Side-Chain Changes in a Minibinder Against a Phosphatase-Like Domain

The target was a beta-lactamase hydrolase-like protein phosphatase-like domain-containing protein from unclassified Betaproteobacteria, possibly a single domain of it: MQQLLFTGLFMNHTPHWITDEIAISGQISVENLHDIKKMGFKSIICNRPDFESDKKQPTKISIENEAKNLGISFEFLPVSSNYQSEEEASKMATHLDKLPKPILAYCRTGGRCSSLIGLSVQLGFYKF

The starting binder had 92 residues: QKSKRAREKRRKLKAFRFMEKLVDFAIENLEDGDDEESEEQLEVVEEFQAELEEIRDEFIEAYRSGNEKEVEAVAKRFKKLAGKVLKFARSL

Structure prediction before any mutation:
Amino acid sequence: MQQLLFTGLFMNHTPHWITDEIAISGQISVENLHDIKKMGFKSIICNRPDFESDKKQPTKISIENEAKNLGISFEFLPVSSNYQSEEEASKMATHLDKLPKPILAYCRTGGRCSSLIGLSVQLGFYKF
Amino acid sequence: QKSKRAREKRRKLKAFRFMEKLVDFAIENLEDGDDEESEEQLEVVEEFQAELEEIRDEFIEAYRSGNEKEVEAVAKRFKKLAGKVLKFARSL
């Protein structure tokens, strides 16, 4: 079964597993949540600020609402592409520790999610 | 004593693996692009990939030889490279 043939996943939106329990991705849509649930994700972390892109970016609240409808935990921890602080890395580590697994973290491309996770490891806040 | 050293080695190898997966992700992201910027960035990320492999091999070799000064030197090089990889990734 091709990973990209389901609904919104065909649109170059494939989670990338960085551990057995944590995956990253670019922007997801409300329509993707059903497939995300089917993949077994128990939690979502949004690292993308609202209104960052043009009119096509879903708001975090629209994603959060559908996640709640499906029983998926949701955390909002927006970060910039220019700088990520120790406080943000600490909060990310707390989410990675405490949220039900597996976890999907997303931003625009997945780059900020992955760098924030990496920073949390570098600073000793999170261990794989 | 032996178990502590082995645990530290496994932790470092997990950190190498994480960085390797992050670089693989960046390559996949950039290979789907067809503009000049994506091609230039791909060259940078492919250099990161090669450097990570080299440092990983050097770490394993230094560890097995018992050369603790070289283990520390390679770990320092890894931290420096990891910082570059993370900075690159967050800008994607």

The site comprised a target helix running through Gly111 to Gln122, strand residues including His16, Ile18 and Ile24, and loops around Asn82, Thr109 and Phe128. The binder faced it with its first helix, third helix and C-terminus. None of these binders was made or assayed, so all structures and outcomes are computed. Each design was compared with the baseline, the best binder so far, and only improvements were carried forward.

With Arg90 to Ser, in its third helix, the binder was predicted to bind less avidly. Arginine had hydrogen-bonded to the backbone of target Ser81 and Asn82 and packed against both and Gln84. Serine kept only a backbone-to-backbone bond with Asn82. New backbone bonds from binder Leu86 and Leu92 apparently could not replace the long side chain's reach.

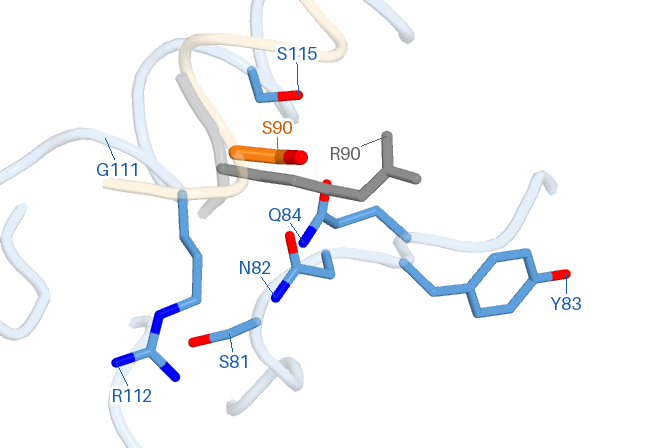
Arg90 to Ser near target Ser81, Asn82 and Gln84, with the old side chain gray, the new one orange and target residues blue. In every panel, a dashed line is a polar contact in that particular model; a bond that most other predictions lack is treated as absent in the text.

For the Phe25 to Met variant, in the first helix, the predicted strength of binding shrank. Both side chains lay against target His16, Ile24 and Gly110. With the partners unchanged, the likely difference was fit, since a flexible chain offers less flat surface than a rigid ring.

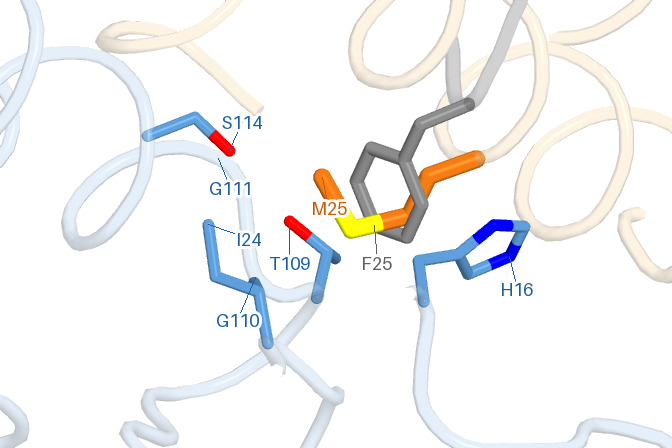
Phe25 to Met near target His16, Ile24 and Gly110.

Carrying Ala82 to Thr, in the third helix, the binder was expected to perform much like the baseline. Either residue only grazed target Gln122, and a new backbone bond from binder Leu86 to target Ser115 brought no evident benefit.

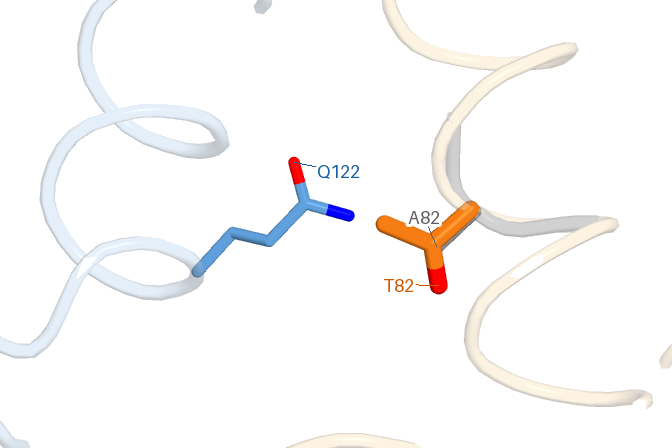
Ala82 to Thr near target Gln122.

With Leu92 to Phe, at the C-terminus, modelled binding was less avid. The leucine's backbone had hydrogen-bonded to target Arg108, whereas phenylalanine lacked that bond and merely brushed target Thr109. The bulkier ring may have suited this polar loop poorly.

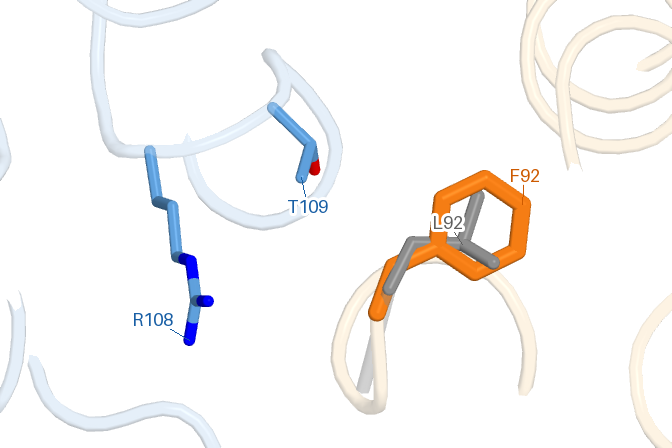
Leu92 to Phe near target Arg108 and Thr109.

For the Leu86 to Val variant, in the third helix, predicted binding strength fell sharply. Leucine had rested on Gly118 and Gln122 of the target helix, but with valine the binder could not be placed reliably. A glycine leaves room on a helix surface for a partner's side chain, and valine, shorter and less favorable in helices, probably filled it poorly.

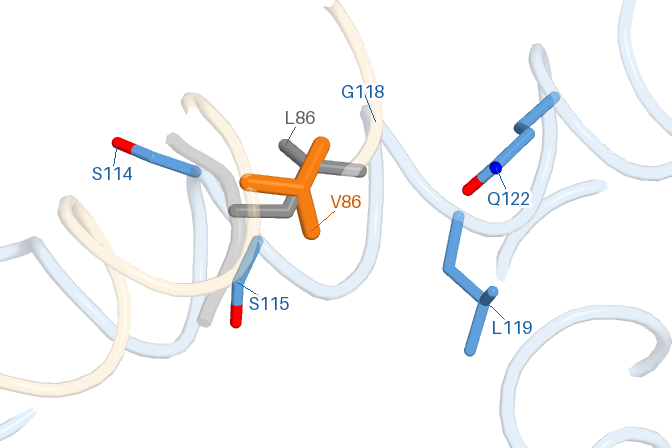
Leu86 to Val near target Gly118 and Gln122.

Carrying Leu22 to Asn, in the first helix, the design was predicted to be a weaker binder than the baseline. Leucine had packed against target Ser114, and asparagine hydrogen-bonded to it instead. An amide must shed water to enter an interface, and one bond may not have repaid that cost and the lost nonpolar packing.

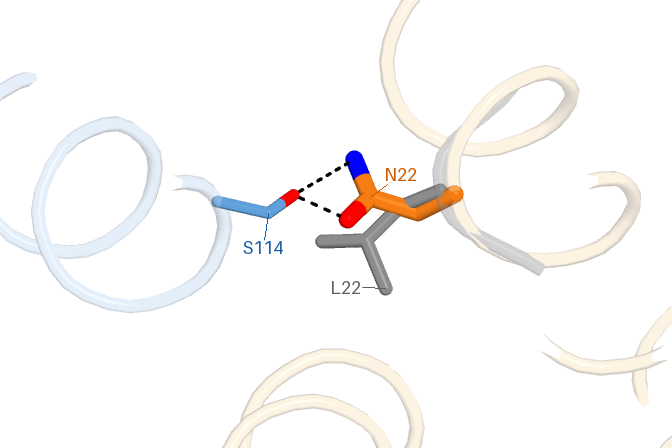
Leu22 to Asn near target Ser114.

With Phe25 to Leu, the binder was expected to bind far less avidly. Leucine still touched target His16, Ile24 and Gly110, so the contacts alone did not explain the drop. Together with the methionine result, it suggested that this patch needed the breadth of a ring, which branched leucine imitated especially badly.

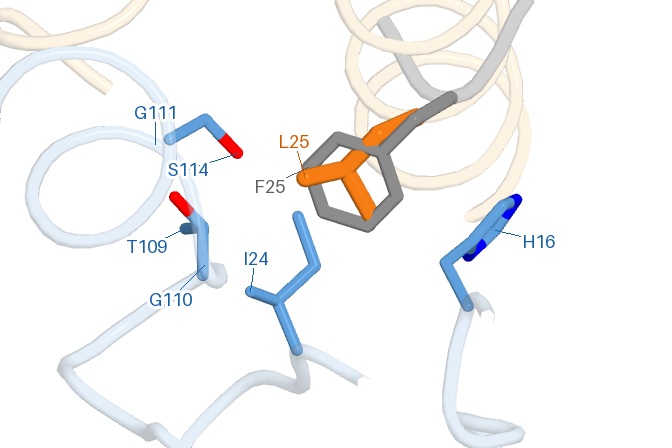
Phe25 to Leu near target His16, Ile24 and Gly110.

For the Lys21 to Ala variant, in the first helix, the computed strength of binding persisted. Alanine kept the packing against target Ile18, and its backbone hydrogen-bonded to target His16. The lysine's length and charge thus seemed to contribute little.

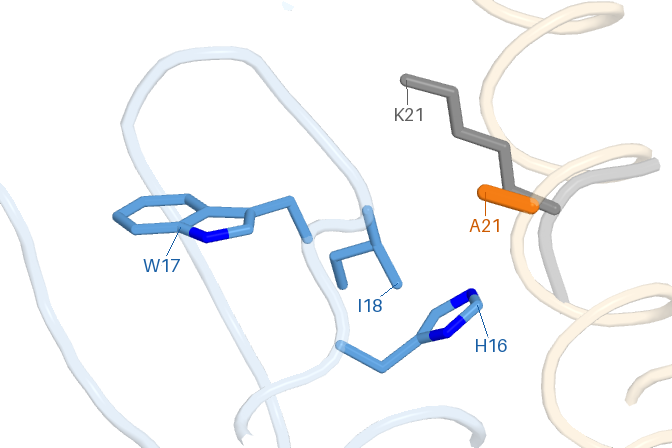
Lys21 to Ala near target His16 and Ile18.

Carrying Gly83 to Lys, in the third helix, the binder was predicted to be about equal to the baseline. Both residues had only marginal contact with target Gln122, so the long, charged side chain presumably found room in solvent.

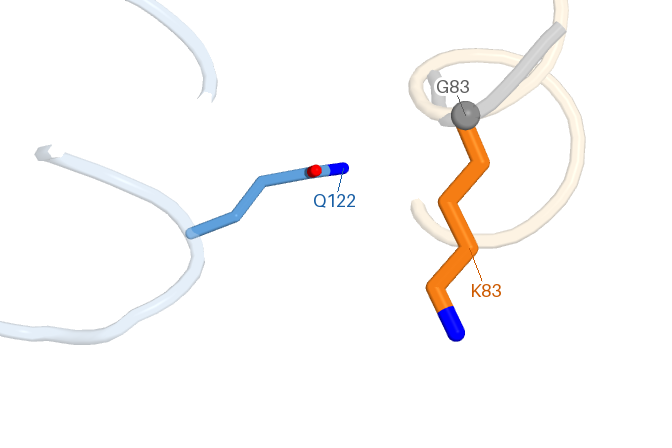
Gly83 to Lys near target Gln122.

With Phe18 to Arg, in the first helix, modelled binding was far less avid. The ring had nestled among target Ile18, Ile117, Gly118 and Phe128, and the mutant had no dependable bound arrangement. This nonpolar cluster probably offered nothing to offset the cost of burying a charge.

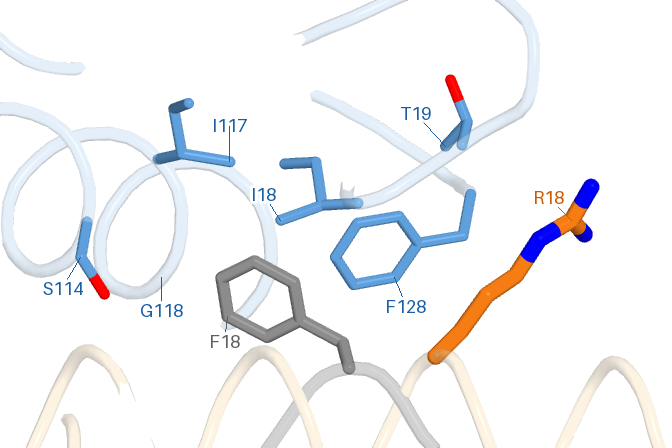
Phe18 to Arg near target Ile18, Ile117, Gly118 and Phe128.

For the Lys21 to Asn variant, the predicted strength of binding grew. Like alanine, asparagine packed on target Ile18 and made a backbone bond to target His16, but it also hydrogen-bonded to the backbone of Ile18. A short amide suits the exposed backbone of a strand, and this extra bond was the likely source of the gain. The design became the baseline.

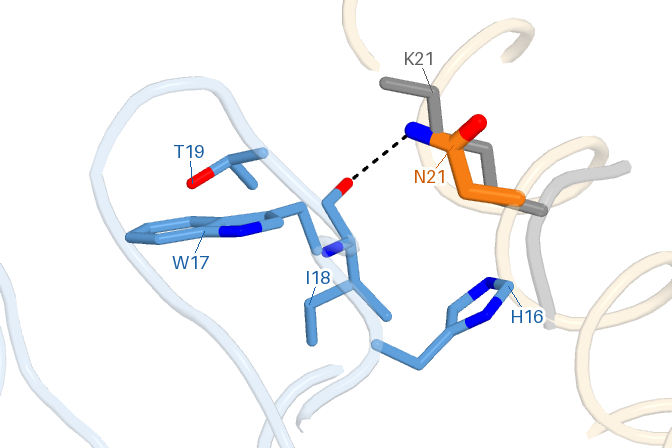
Lys21 to Asn near target His16 and Ile18.

Carrying Asn29 to Tyr as well, further along the first helix, the design was predicted to be a stronger binder than that baseline. Asparagine had scarcely reached target Thr109, whereas tyrosine packed against it. The large ring probably extended the buried surface onto this loop. The new baseline held both Asn21 and Tyr29.

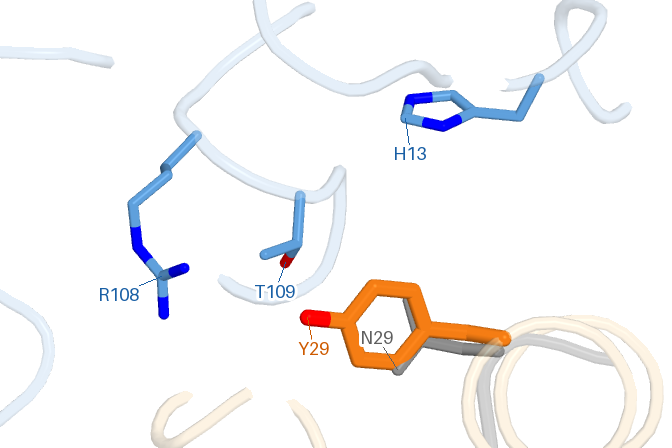
Asn29 to Tyr near target Arg108 and Thr109.

With Arg90 to Gly, the binder was expected to bind far less avidly. In this baseline, arginine bonded to the backbone of target Ser81 and Asn82 and packed along Ser81 to Gln84 and against Ser115. Glycine made only glancing contacts. Like serine, it lacked the reach, and its flexibility may also have loosened the end of the helix.

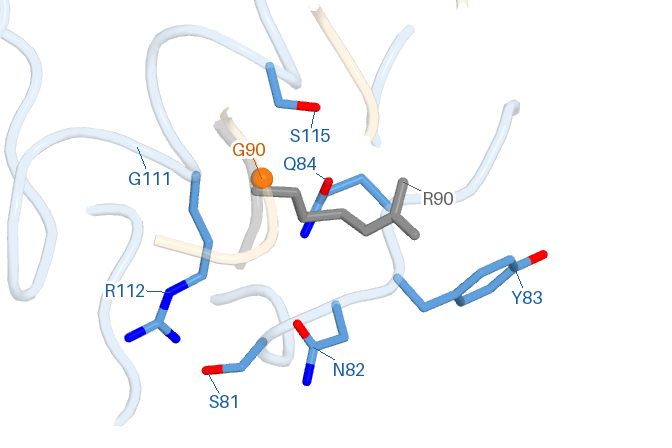
Arg90 to Gly near target Ser81, Asn82, Tyr83, Gln84 and Ser115.

For the Ser91 to Ala variant, at the end of the third helix, modelled binding strength held steady. Neither residue did more than skim target Ser81, so the hydroxyl appeared dispensable.

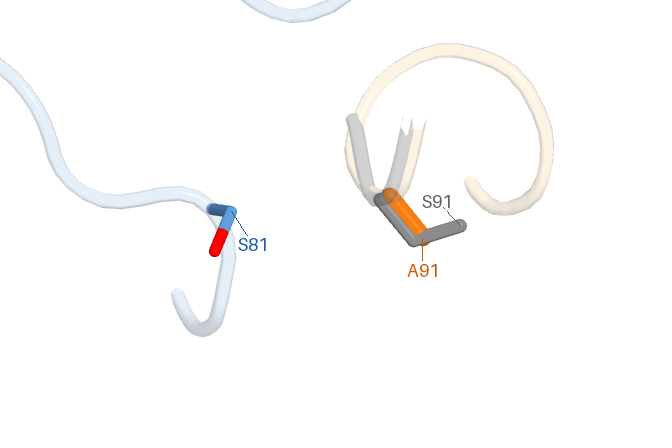
Ser91 to Ala near target Ser81.

Carrying Asn21 to Ala, the design was predicted to be a weaker binder than the baseline. Alanine retained the backbone bond to target His16 and the packing on Ile18, but lost the bond to the Ile18 backbone. Binder Arg90 also lost packing on target Asn82 and Tyr83. Alanine had matched lysine yet fell short of asparagine, which supported a specific role for the amide.

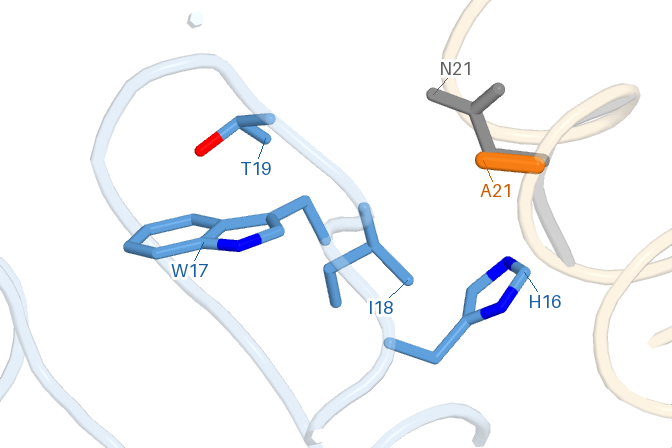
Asn21 to Ala near target His16 and Ile18.

With Ala82 to Thr, now on the baseline containing Asn21 and Tyr29, the binder was expected to bind just as before. Threonine packed on target Gln122, which alanine had only grazed, while binder Arg90 exchanged contacts with target Tyr83 and Ser115 for one with Arg112. These shifts brought no apparent net gain.

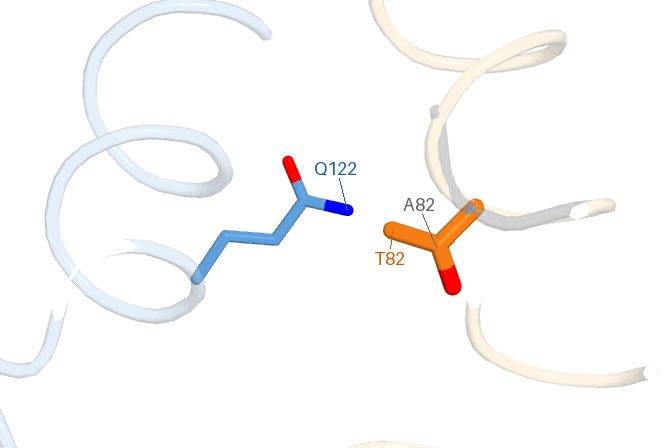
Ala82 to Thr near target Gln122.

For the Leu92 to Phe variant of the same baseline, predicted binding strength declined. This time the backbone bond to target Arg108 survived and the ring packed on target Gly111, but binder Arg90 lost its bond to target Ser81 and its packing on Ser115. In both settings, the ring seemed to be accommodated at the expense of a nearby hydrogen bond.

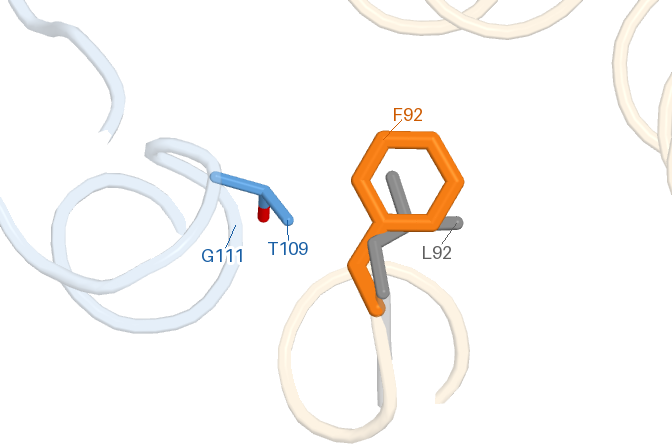
Leu92 to Phe near target Thr109 and Gly111.

Carrying Lys14 to Val, in the first helix, the design was computed to be a weaker binder than the baseline. Both residues packed on target Phe128, so the contacts gave no clear reason. Lysine's long chain may have lain better along the ring, or valine may have destabilized the helix.

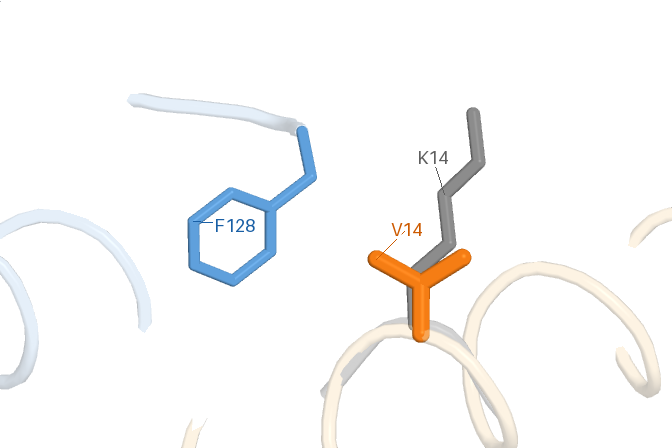
Lys14 to Val near target Phe128.

The best design combined Lys21 to Asn with Asn29 to Tyr and was predicted to bind far better than the starting binder, with a confidently modelled interface: QKSKRAREKRRKLKAFRFMENLVDFAIEYLEDGDDEESEEQLEVVEEFQAELEEIRDEFIEAYRSGNEKEVEAVAKRFKKLAGKVLKFARSL

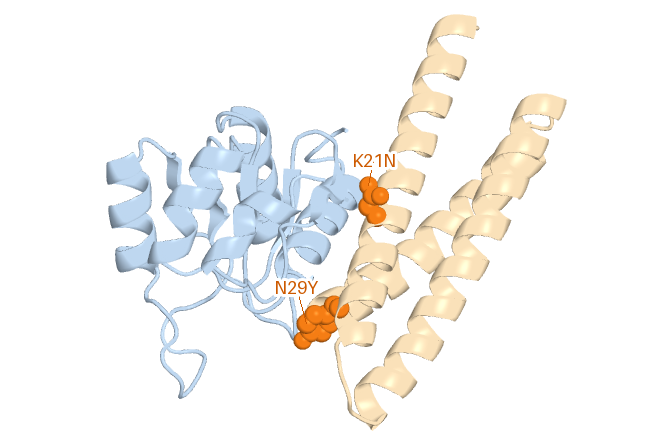
The final complex, with the target pale blue, the binder pale orange and the side chains that differ from the start as orange spheres.

The predictions favored an interface built on large nonpolar binder residues: Phe18 in the cluster of target Ile18, Ile117, Gly118 and Phe128, Phe25 over His16, Ile24 and Gly110, Leu22 against Ser114, and Leu86 across Gly118 and Gln122. Tyr29 extended this packing to target Thr109. Polar side chains were favored where they could reach target backbone, with a short amide at binder position 21 for the strand and a long arginine at 90 for the Ser81 loop. Binder Arg17 also formed a salt bridge with target Asp20 in the final model, though its contribution was never isolated.

The changes to avoid, by these predictions, were a charge at binder position 18, an amide at 22, a nonaromatic residue at 25, valine at 14 or 86, a small residue at 90 and phenylalanine at 92. Positions 82, 83 and 91, at the rim of the interface, tolerated the mutations tried but gained nothing from them.